# Mutations in a nanobody designed against YtxJ

The target was the bacillithiol system redox-active protein YtxJ from Bacillaceae.

Target sequence: MNKLESVDQLKNLYEQTSTYVLFKNSLTCPVSQEAYREMEKFVQAHPDVPLYYLNVQELREGSNDVAETFNIKHESPQAFVIADGNVTWNASHWNVTKKNVEKALAE

Starting nanobody, numbered sequentially: DVQLVESGGGVVQPGGSLRLSCVASGYTVSTYWSGWYRQAPGKEREKVAHILPSGYAFYADSAKGRFTISRDESKNTVYLQMNSLRPEDTAAYYCRANEPGSRTSYWGQGTLVTVSS

Predicted structure:
Amino acid sequence: MNKLESVDQLKNLYEQTSTYVLFKNSLTCPVSQEAYREMEKFVQAHPDVPLYYLNVQELREGSNDVAETFNIKHESPQAFVIADGNVTWNASHWNVTKKNVEKALAE
Amino acid sequence: DVQLVESGGGVVQPGGSLRLSCVASGYTVSTYWSGWYRQAPGKEREKVAHILPSGYAFYADSAKGRFTISRDESKNTVYLQMNSLRPEDTAAYYCRANEPGSRTSYWGQGTLVTVSS
């Protein structure tokens, strides 16, 4: 998993035309701990699909920028499938799973 | 019902300019992803530019520096300003919109751009 540590790194990511996964993680939430494990399993199974994450508590401006940029309400944990700059799928909380990300990529 | 209607195509000489318009109905243009595509005869459709709900704009290499995507919320319209036109820009141009978080795409009917002397 590729950690985003600055808003600049996040904005550079928006320029990608290839498909990637973006994951908003909360450091203090059990639901987010499970989502983090699910995303680690996803990355191990699909090394050809880049996954980027941010910790909301560490990069709040970036977390807010994602919601504004794509016009999608902020939640955490939250995952996004982004293809050619367009969010084609997102999910929050217990729906942030390896299986759901795989399904979204296949559709 | 979401609908997209393109206009502004025509015949122009090399070096000329055109502004394409895509009038949207059924949603507010700033809430969706919007893009312009083109398809030349015998070629695959390609994205020329897109604009995110935030207003960030991105361009294919062939369009950088010559084309500008923008929108006007008061007219609910997405624009493609095309400058320094070349014969290889000759194509049917299509507007596309996507609801955030959905695979559903909406397309306009297309508008023809011909660049010839």
């Amino acid at each position: 998993m590729n950690k985003l540590e600055s808003v600049d790194q996040l904005k550079n990511l928006y320029e990608q035309t290839s498909t990637y996964v973006l994951f908003k993680n909360s450091l203090t939430c059990p639901v987010s701990q499970e989502a983090y494990r699910e995303m680690e399993k996803f990355v191990q199974a699909h090394p050809d699909v880049p996954l980027y994450y941010l910790n909301v508590q560490e990069l709040r401006e970036g977390s807010n920028d994602v919601a504004e940029t794509f016009n999608i309400k902020h939640e955490s944990p939250q995952a996004f499938v982004i293809a050619d700059g367009n969010v084609t799928w997102n999910a929050s909380h217990w729906n942030v799973t390896k299986k759901n990300v795989e399904k979204a990529l296949a559709e | 019902d979401v609908q997209l209607v393109e206009s502004g195509g025509g015949v122009v000489q090399p070096g000329g300019s055109l502004r394409l318009s895509c009038v949207a109905s059924g949603y507010t243009v700033s809430t969706y992803w919007s893009g312009w595509y083109r398809q030349a005869p015998g070629k695959e459709r390609e994205k020329v530019a897109h604009i995110l709900p935030s207003g960030y704009a991105f361009y294919a290499d062939s369009a950088k520096g010559r084309f500008t995507i923008s929108r006007d919320e008061s007219k609910n319209t997405v624009y493609l300003q095309m400058n320094s036109l070349r014969p290889e820009d000759t194509a049917a141009y299509y507007c596309r919109a996507n609801e955030p978080g959905s695979r559903t795409s909406y397309w306009g009917q297309g508008t023809l751009v011909t660049v010839s002397s």

All structures and effects on binding are computed, and are presumably reasonable estimates rather than measurements.

## Round 1: L52->I and G101->S

In the binder, L52 of CDR2 rested against target F70, and G101 of CDR3 shared a backbone hydrogen bond with target V87. The variant ranked far worse than the starting design. It had no reliable placement, and neither mutation could be blamed alone.

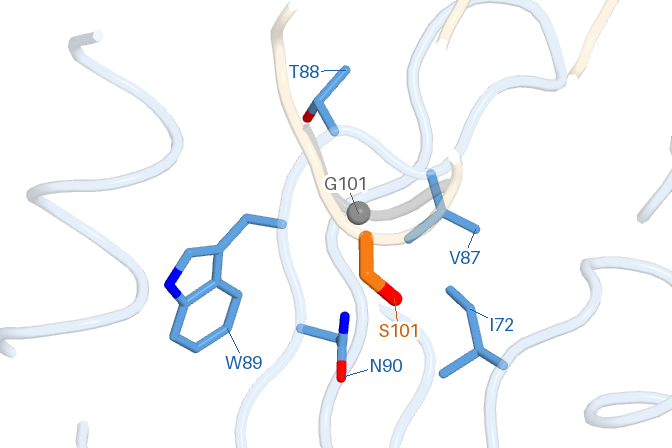
G101->S overlaid on the earlier pose near target I72 and V87, with the old residue gray, the new orange and the target blue. Only one of the repeated predictions is pictured each time, with dashes for its possible hydrogen bonds; a bond that most other predictions lack is treated as absent in the text.

## Round 2: F58->H and G101->A

Binder F58, in CDR2, touched target Y14 and E15, while G101 bonded to target V87. This pair came out far behind in the prediction, with no dependable pose. A more polar ring or crowding by the added methyl group could have been responsible.

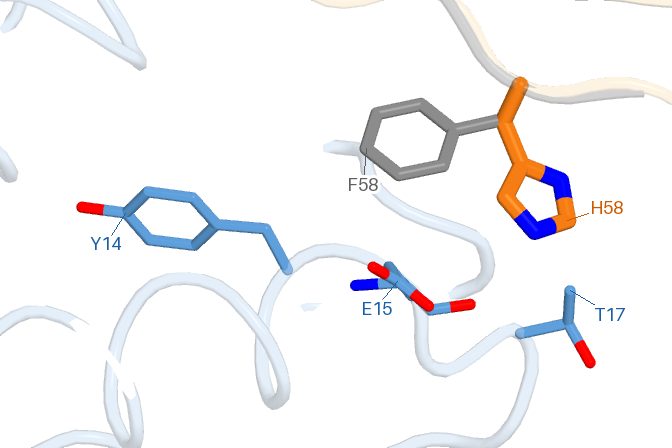
F58->H overlaid on the earlier pose beside target Y14, E15 and T17.

## Round 3: Y56->F and R103->T

Binder Y56, in CDR2, hydrogen-bonded to target K11 and touched Y14 and T69. In CDR3, R103 bonded to the target backbone at A104 and E107. Much weaker binding was predicted. The pose became uncertain, perhaps because both the hydroxyl and the guanidinium group were gone.

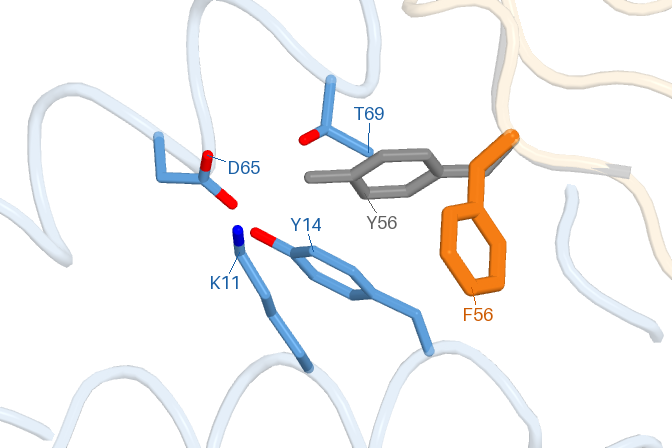
Y56->F overlaid on the earlier pose near target K11, Y14, D65 and T69.

## Round 4: G101->I and S102->Q

Binder G101 paired with target V87, while its neighbor S102 only grazed target N86, V87 and T88. The variant ranked far worse and could not be placed reliably. Branched isoleucine may have obstructed the approach to the target strand, though glutamine could have contributed.

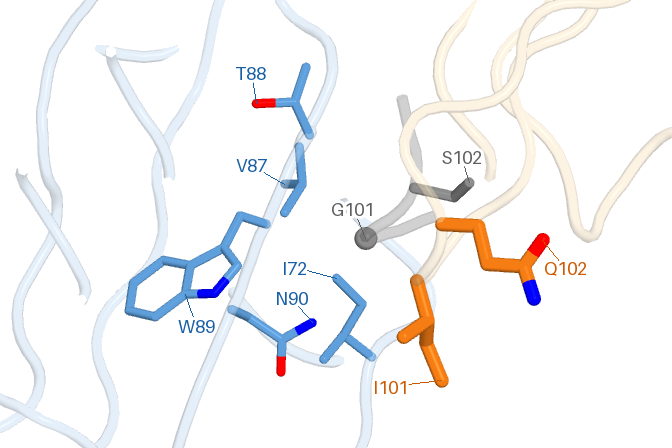
G101->I and S102->Q overlaid on the earlier pose along target V87 to N90.

## Round 5: Y32->W, S54->N and A57->T

Binder S54, in CDR2, touched target T69 and shared a backbone hydrogen bond with it. Neither Y32 in CDR1 nor A57 in CDR2 had a lasting target contact. The modelled interface improved, and this variant became the current lead.

N54 kept the backbone bond, added a hydrogen bond to target T69 and reached E68. Binder F58 shifted from target Y14 to T17. The longer amide side chain offered a plausible explanation, but was not tested alone.

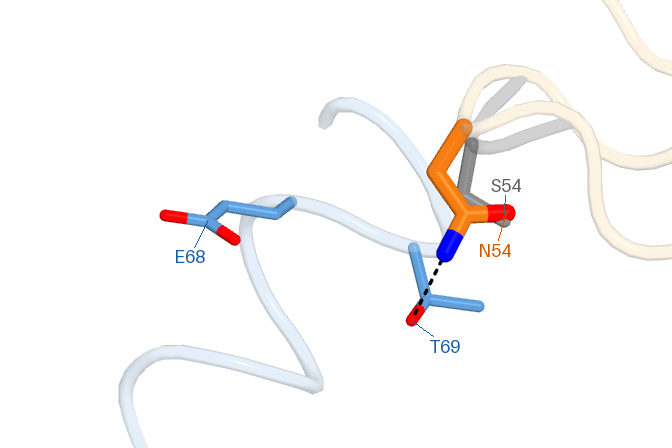
S54->N beside target E68 and T69.

## Round 6: L52->N and R103->K

Binder L52 contacted target F70, and R103 bonded to the backbone of target A104 and E107. The variant came out ahead in the prediction, and both mutations were kept.

N52 lay against target T69, and K103 touched target E107 without arginine's hydrogen bonds. Binder Y56 gained packing against target K11, D65 and T69, so better seating of CDR2 may have outweighed the losses.

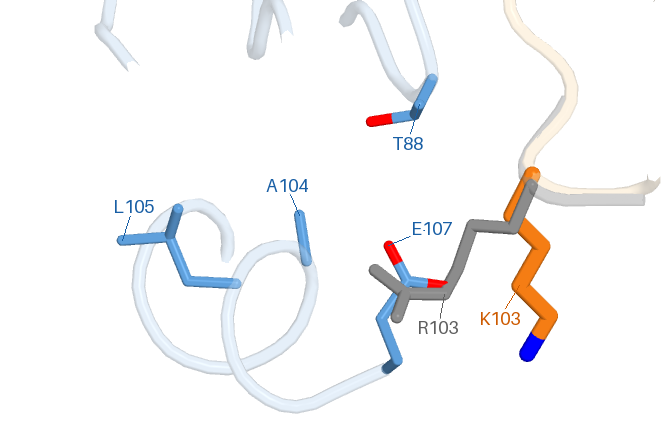
R103->K near target T88, A104 and E107.

## Round 7: Y56->I and G101->I

Binder Y56 now lay against target K11, Y14, D65 and T69, hydrogen-bonding to D65, and G101 still paired with target V87. The result was expected to be a much weaker binder. No trustworthy pose emerged, possibly reflecting the lost phenol ring, a crowded CDR3, or both.

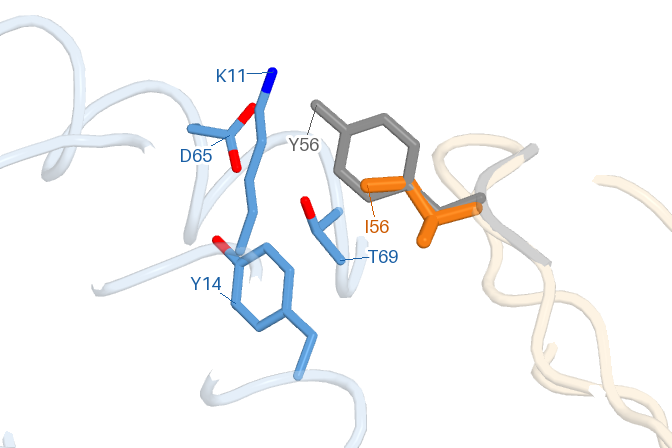
Y56->I overlaid on the earlier pose near target K11, Y14, D65 and T69.

## Round 8: G101->L

Only binder G101, the backbone partner of target V87, was changed. The variant ranked far worse than the current lead, and its placement was uncertain. Glycine has no side chain and allows unusual backbone angles, and either property might have let CDR3 fit against the strand.

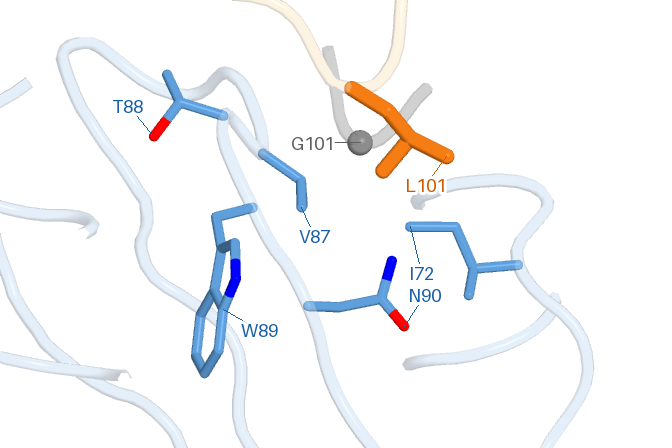
G101->L near target I72 and V87 to N90.

## Round 9: N98->S and G101->K

In CDR3, N98 touched target N86 and G101 bonded to target V87. The modelled interface deteriorated sharply, leaving no reliable pose. Losing glycine was probably sufficient, so the effect of serine remained unknown.

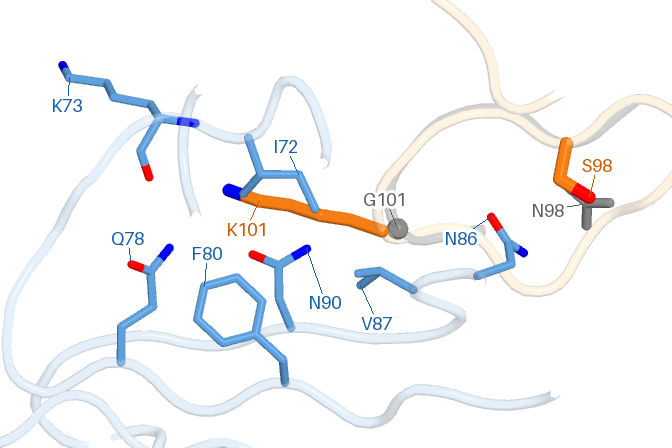
N98->S and G101->K overlaid on the earlier pose near target I72, N86 and V87.

## Round 10: N52->F

Binder N52 rested against target T69. With phenylalanine there, the design was predicted to bind more tightly and became the current lead.

F52 contacted both T69 and F70 of the target, although binder Y56 lost its contact with T69. The large nonpolar ring probably covered the target's aromatic F70 in a way that a small amide could not.

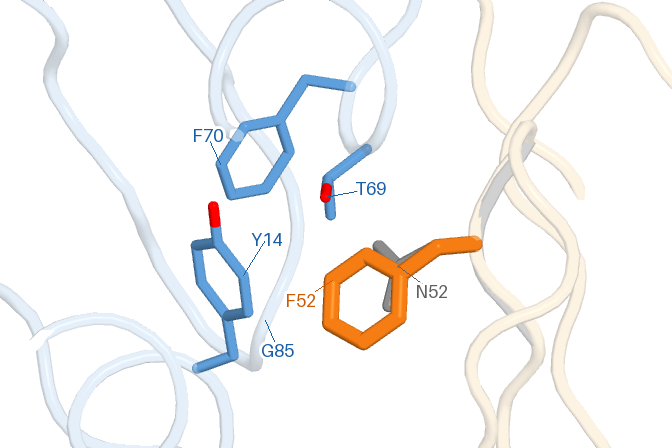
N52->F among target Y14, T69, F70 and G85.

## Round 11: F52->L and Y56->R

Binder F52 covered target T69 and F70, while Y56 touched target K11 and Y14 and bonded to D65. The pair fell far behind in the prediction.

L52 reached only target F70. R56 formed a salt bridge with target D65 and a hydrogen bond to T69, but sat near the positive K11. Binder R96 also lost its salt bridge to target D84. Repulsion and these losses may have outweighed the new bonds.

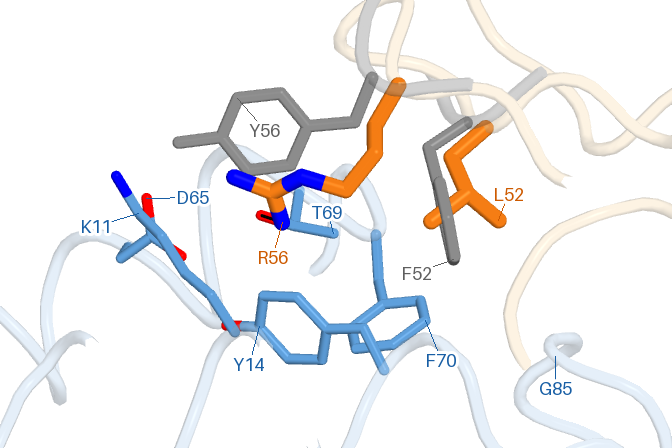
F52->L and Y56->R near target K11, D65, T69 and F70.

## Round 12: S102->N

Binder S102 by now shared a backbone hydrogen bond with target V87. The ranking was essentially unchanged, and serine was retained. N102 made the same bond, suggesting that the main chain mattered more here than the side chain.

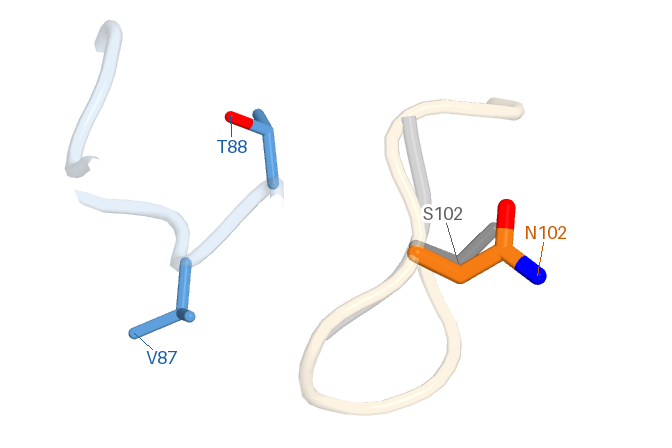
S102->N beside target V87 and T88.

## Round 13: F52->Y, T57->M and P100->S

Binder F52 contacted target T69 and F70, T57 grazed target E15, and P100 in CDR3 lay against target N71 and I72. This combination ranked worse.

Y52 kept the ring's contacts and bonded to the backbone of target Y14, while M57 had no stable partner. S100 touched target I72 and bonded to the backbone of F70, but left N71. The added hydrogen bonds may not have repaid burying hydroxyls or losing proline's rigidity.

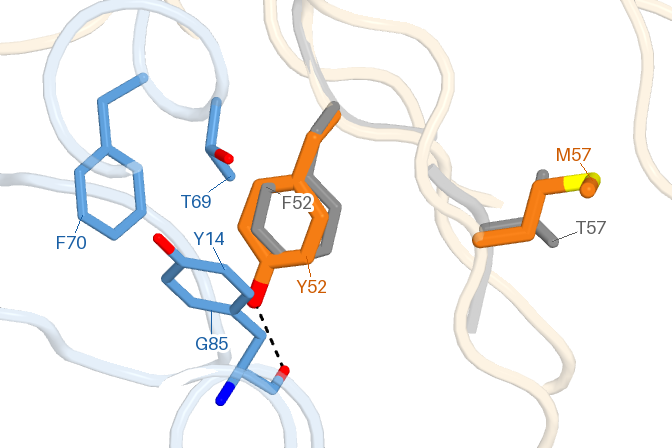
F52->Y and T57->M with target Y14, T69 and F70.

## Round 14: W33->F and N54->D

In CDR1, W33 touched target G85 and N86 and bonded to the G85 backbone. Binder N54 touched target E68 and bonded to T69. Predicted binding was far weaker, with no dependable pose. Phenylalanine lacks the indole hydrogen-bond donor, and aspartate may have been repelled by target E68.

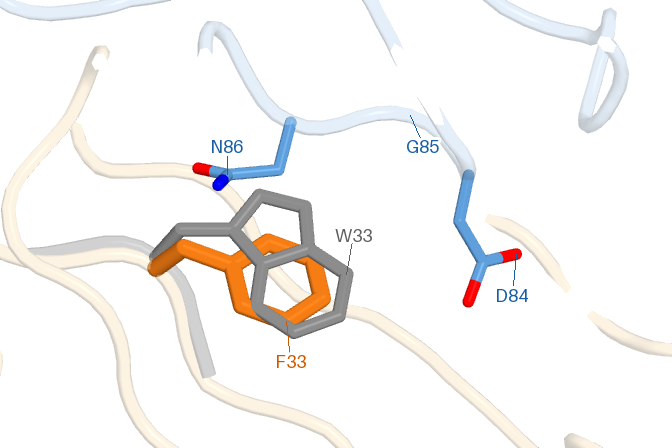
W33->F overlaid on the earlier pose beside target D84, G85 and N86.

## Round 15: N54->T and N98->T

Binder N54 engaged target E68 and T69, and N98 met target N86. The variant came out far behind in the prediction and lacked a reliable placement. Shorter, branched threonine perhaps could not match asparagine's reach at one or both sites.

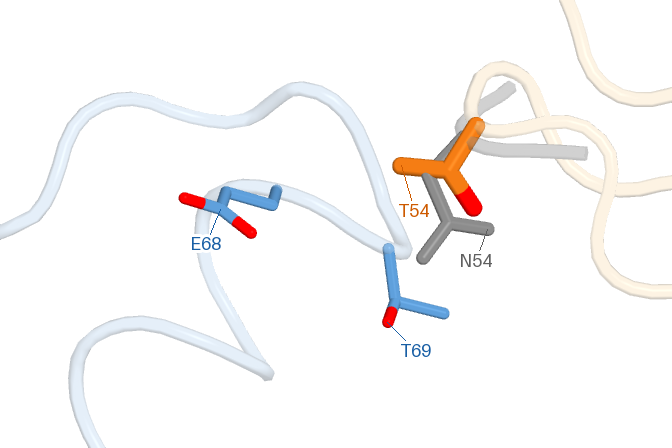
N54->T beside target E68 and T69.

## Round 16: F52->K, P53->L and T57->V

In CDR2, F52 covered target T69 and F70, P53 met target F70 and N71, and T57 brushed target E15. The modelled interface deteriorated greatly, and the pose was uncertain. A charge beside target F70 or a loop loosened by losing proline could explain this.

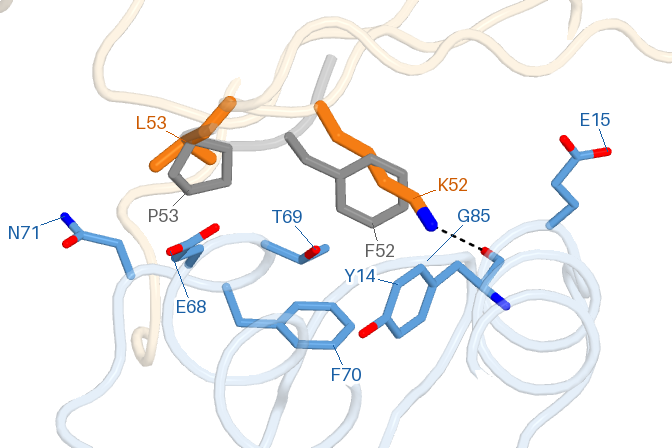
F52->K and P53->L near target T69, F70 and N71.

## Round 17: F52->L and N54->Q

Binder F52 lay on target T69 and F70, while N54 touched target E68 and bonded to T69. The variant ranked far worse.

L52 contacted only target F70, and Q54 kept its packing but bonded to target T69 only through the backbone. Binder W33 and Y56 lost their hydrogen bonds to target G85 and D65, respectively, suggesting a wider shift in fit.

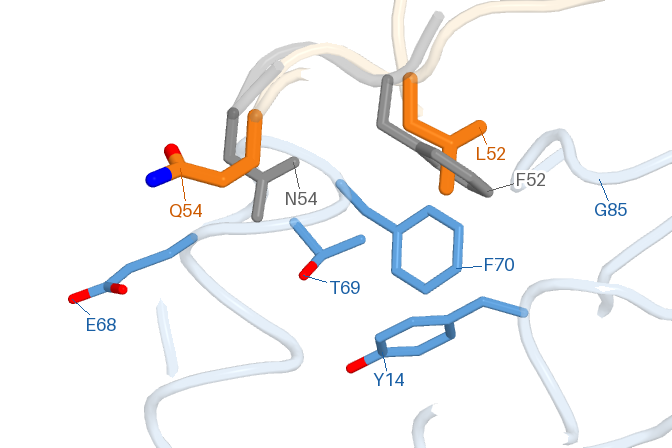
F52->L and N54->Q near target E68, T69 and F70.

## Round 18: F52->G

This mutation removed the binder ring that covered target T69 and F70. A far weaker binder was expected, and no pose could be trusted. As in round 10, the ring's packing appeared valuable, although glycine may also have loosened CDR2.

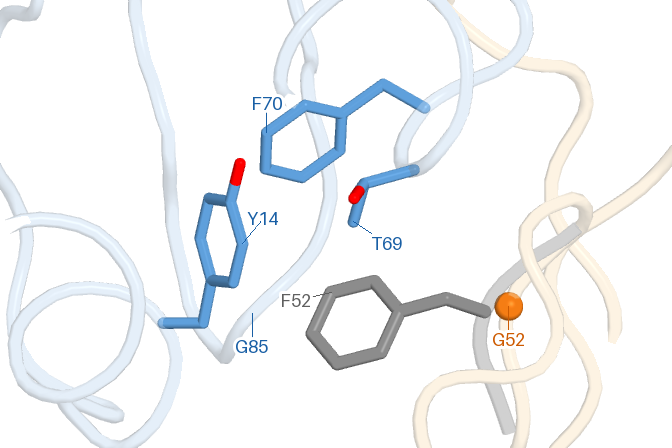
F52->G overlaid on the earlier pose near target Y14, T69 and F70.

## Round 19: P53->L and T57->R

Binder P53 sat against target F70 and N71, whereas T57 scarcely reached target E15. The pair ranked far worse, with an uncertain placement. Proline may have shaped CDR2, but it was never replaced alone.

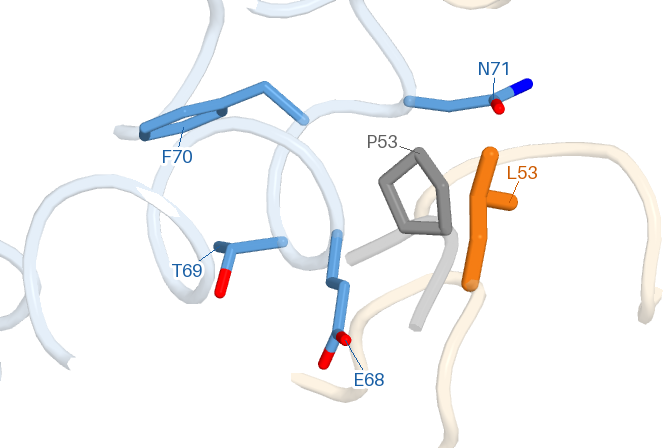
P53->L near target E68, T69, F70 and N71.

## The final design

The best design came from round 10 and carried Y32->W, L52->F, S54->N, A57->T and R103->K. It ranked far better than the start, and its interface was predicted with confidence.

Final sequence: DVQLVESGGGVVQPGGSLRLSCVASGYTVSTWWSGWYRQAPGKEREKVAHIFPNGYTFYADSAKGRFTISRDESKNTVYLQMNSLRPEDTAAYYCRANEPGSKTSYWGQGTLVTVSS

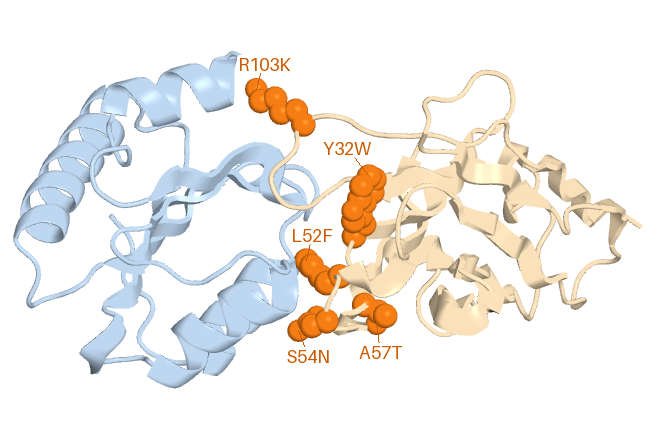
The final complex, with the target pale blue, the binder pale orange and the changed side chains as orange spheres.

## What the predictions favor

The clearest preferences, each isolated by single mutations, were phenylalanine at binder position 52, covering target T69 and F70, and glycine at 101, pairing with the backbone of target V87. Position 102 accepted serine or asparagine.

Combined mutations suggested, less firmly, keeping a rigid P53 against target F70, a neutral amide at 54 beside target E68 and T69, and tyrosine at 56 to meet target K11, Y14 and D65. In the final model, binder W33 and N98 also held target N86, F58 met target E15 and T17, and P100 covered target N71 and I72. Binder Y37, K47 and R96 engaged target D84 but were never varied.

The predictions argued against adding a side chain at binder position 101 or removing the ring at 52, and more tentatively against placing like charges near target K11 or E68. Extra hydrogen bonds did not ensure a better ranking when existing packing was lost.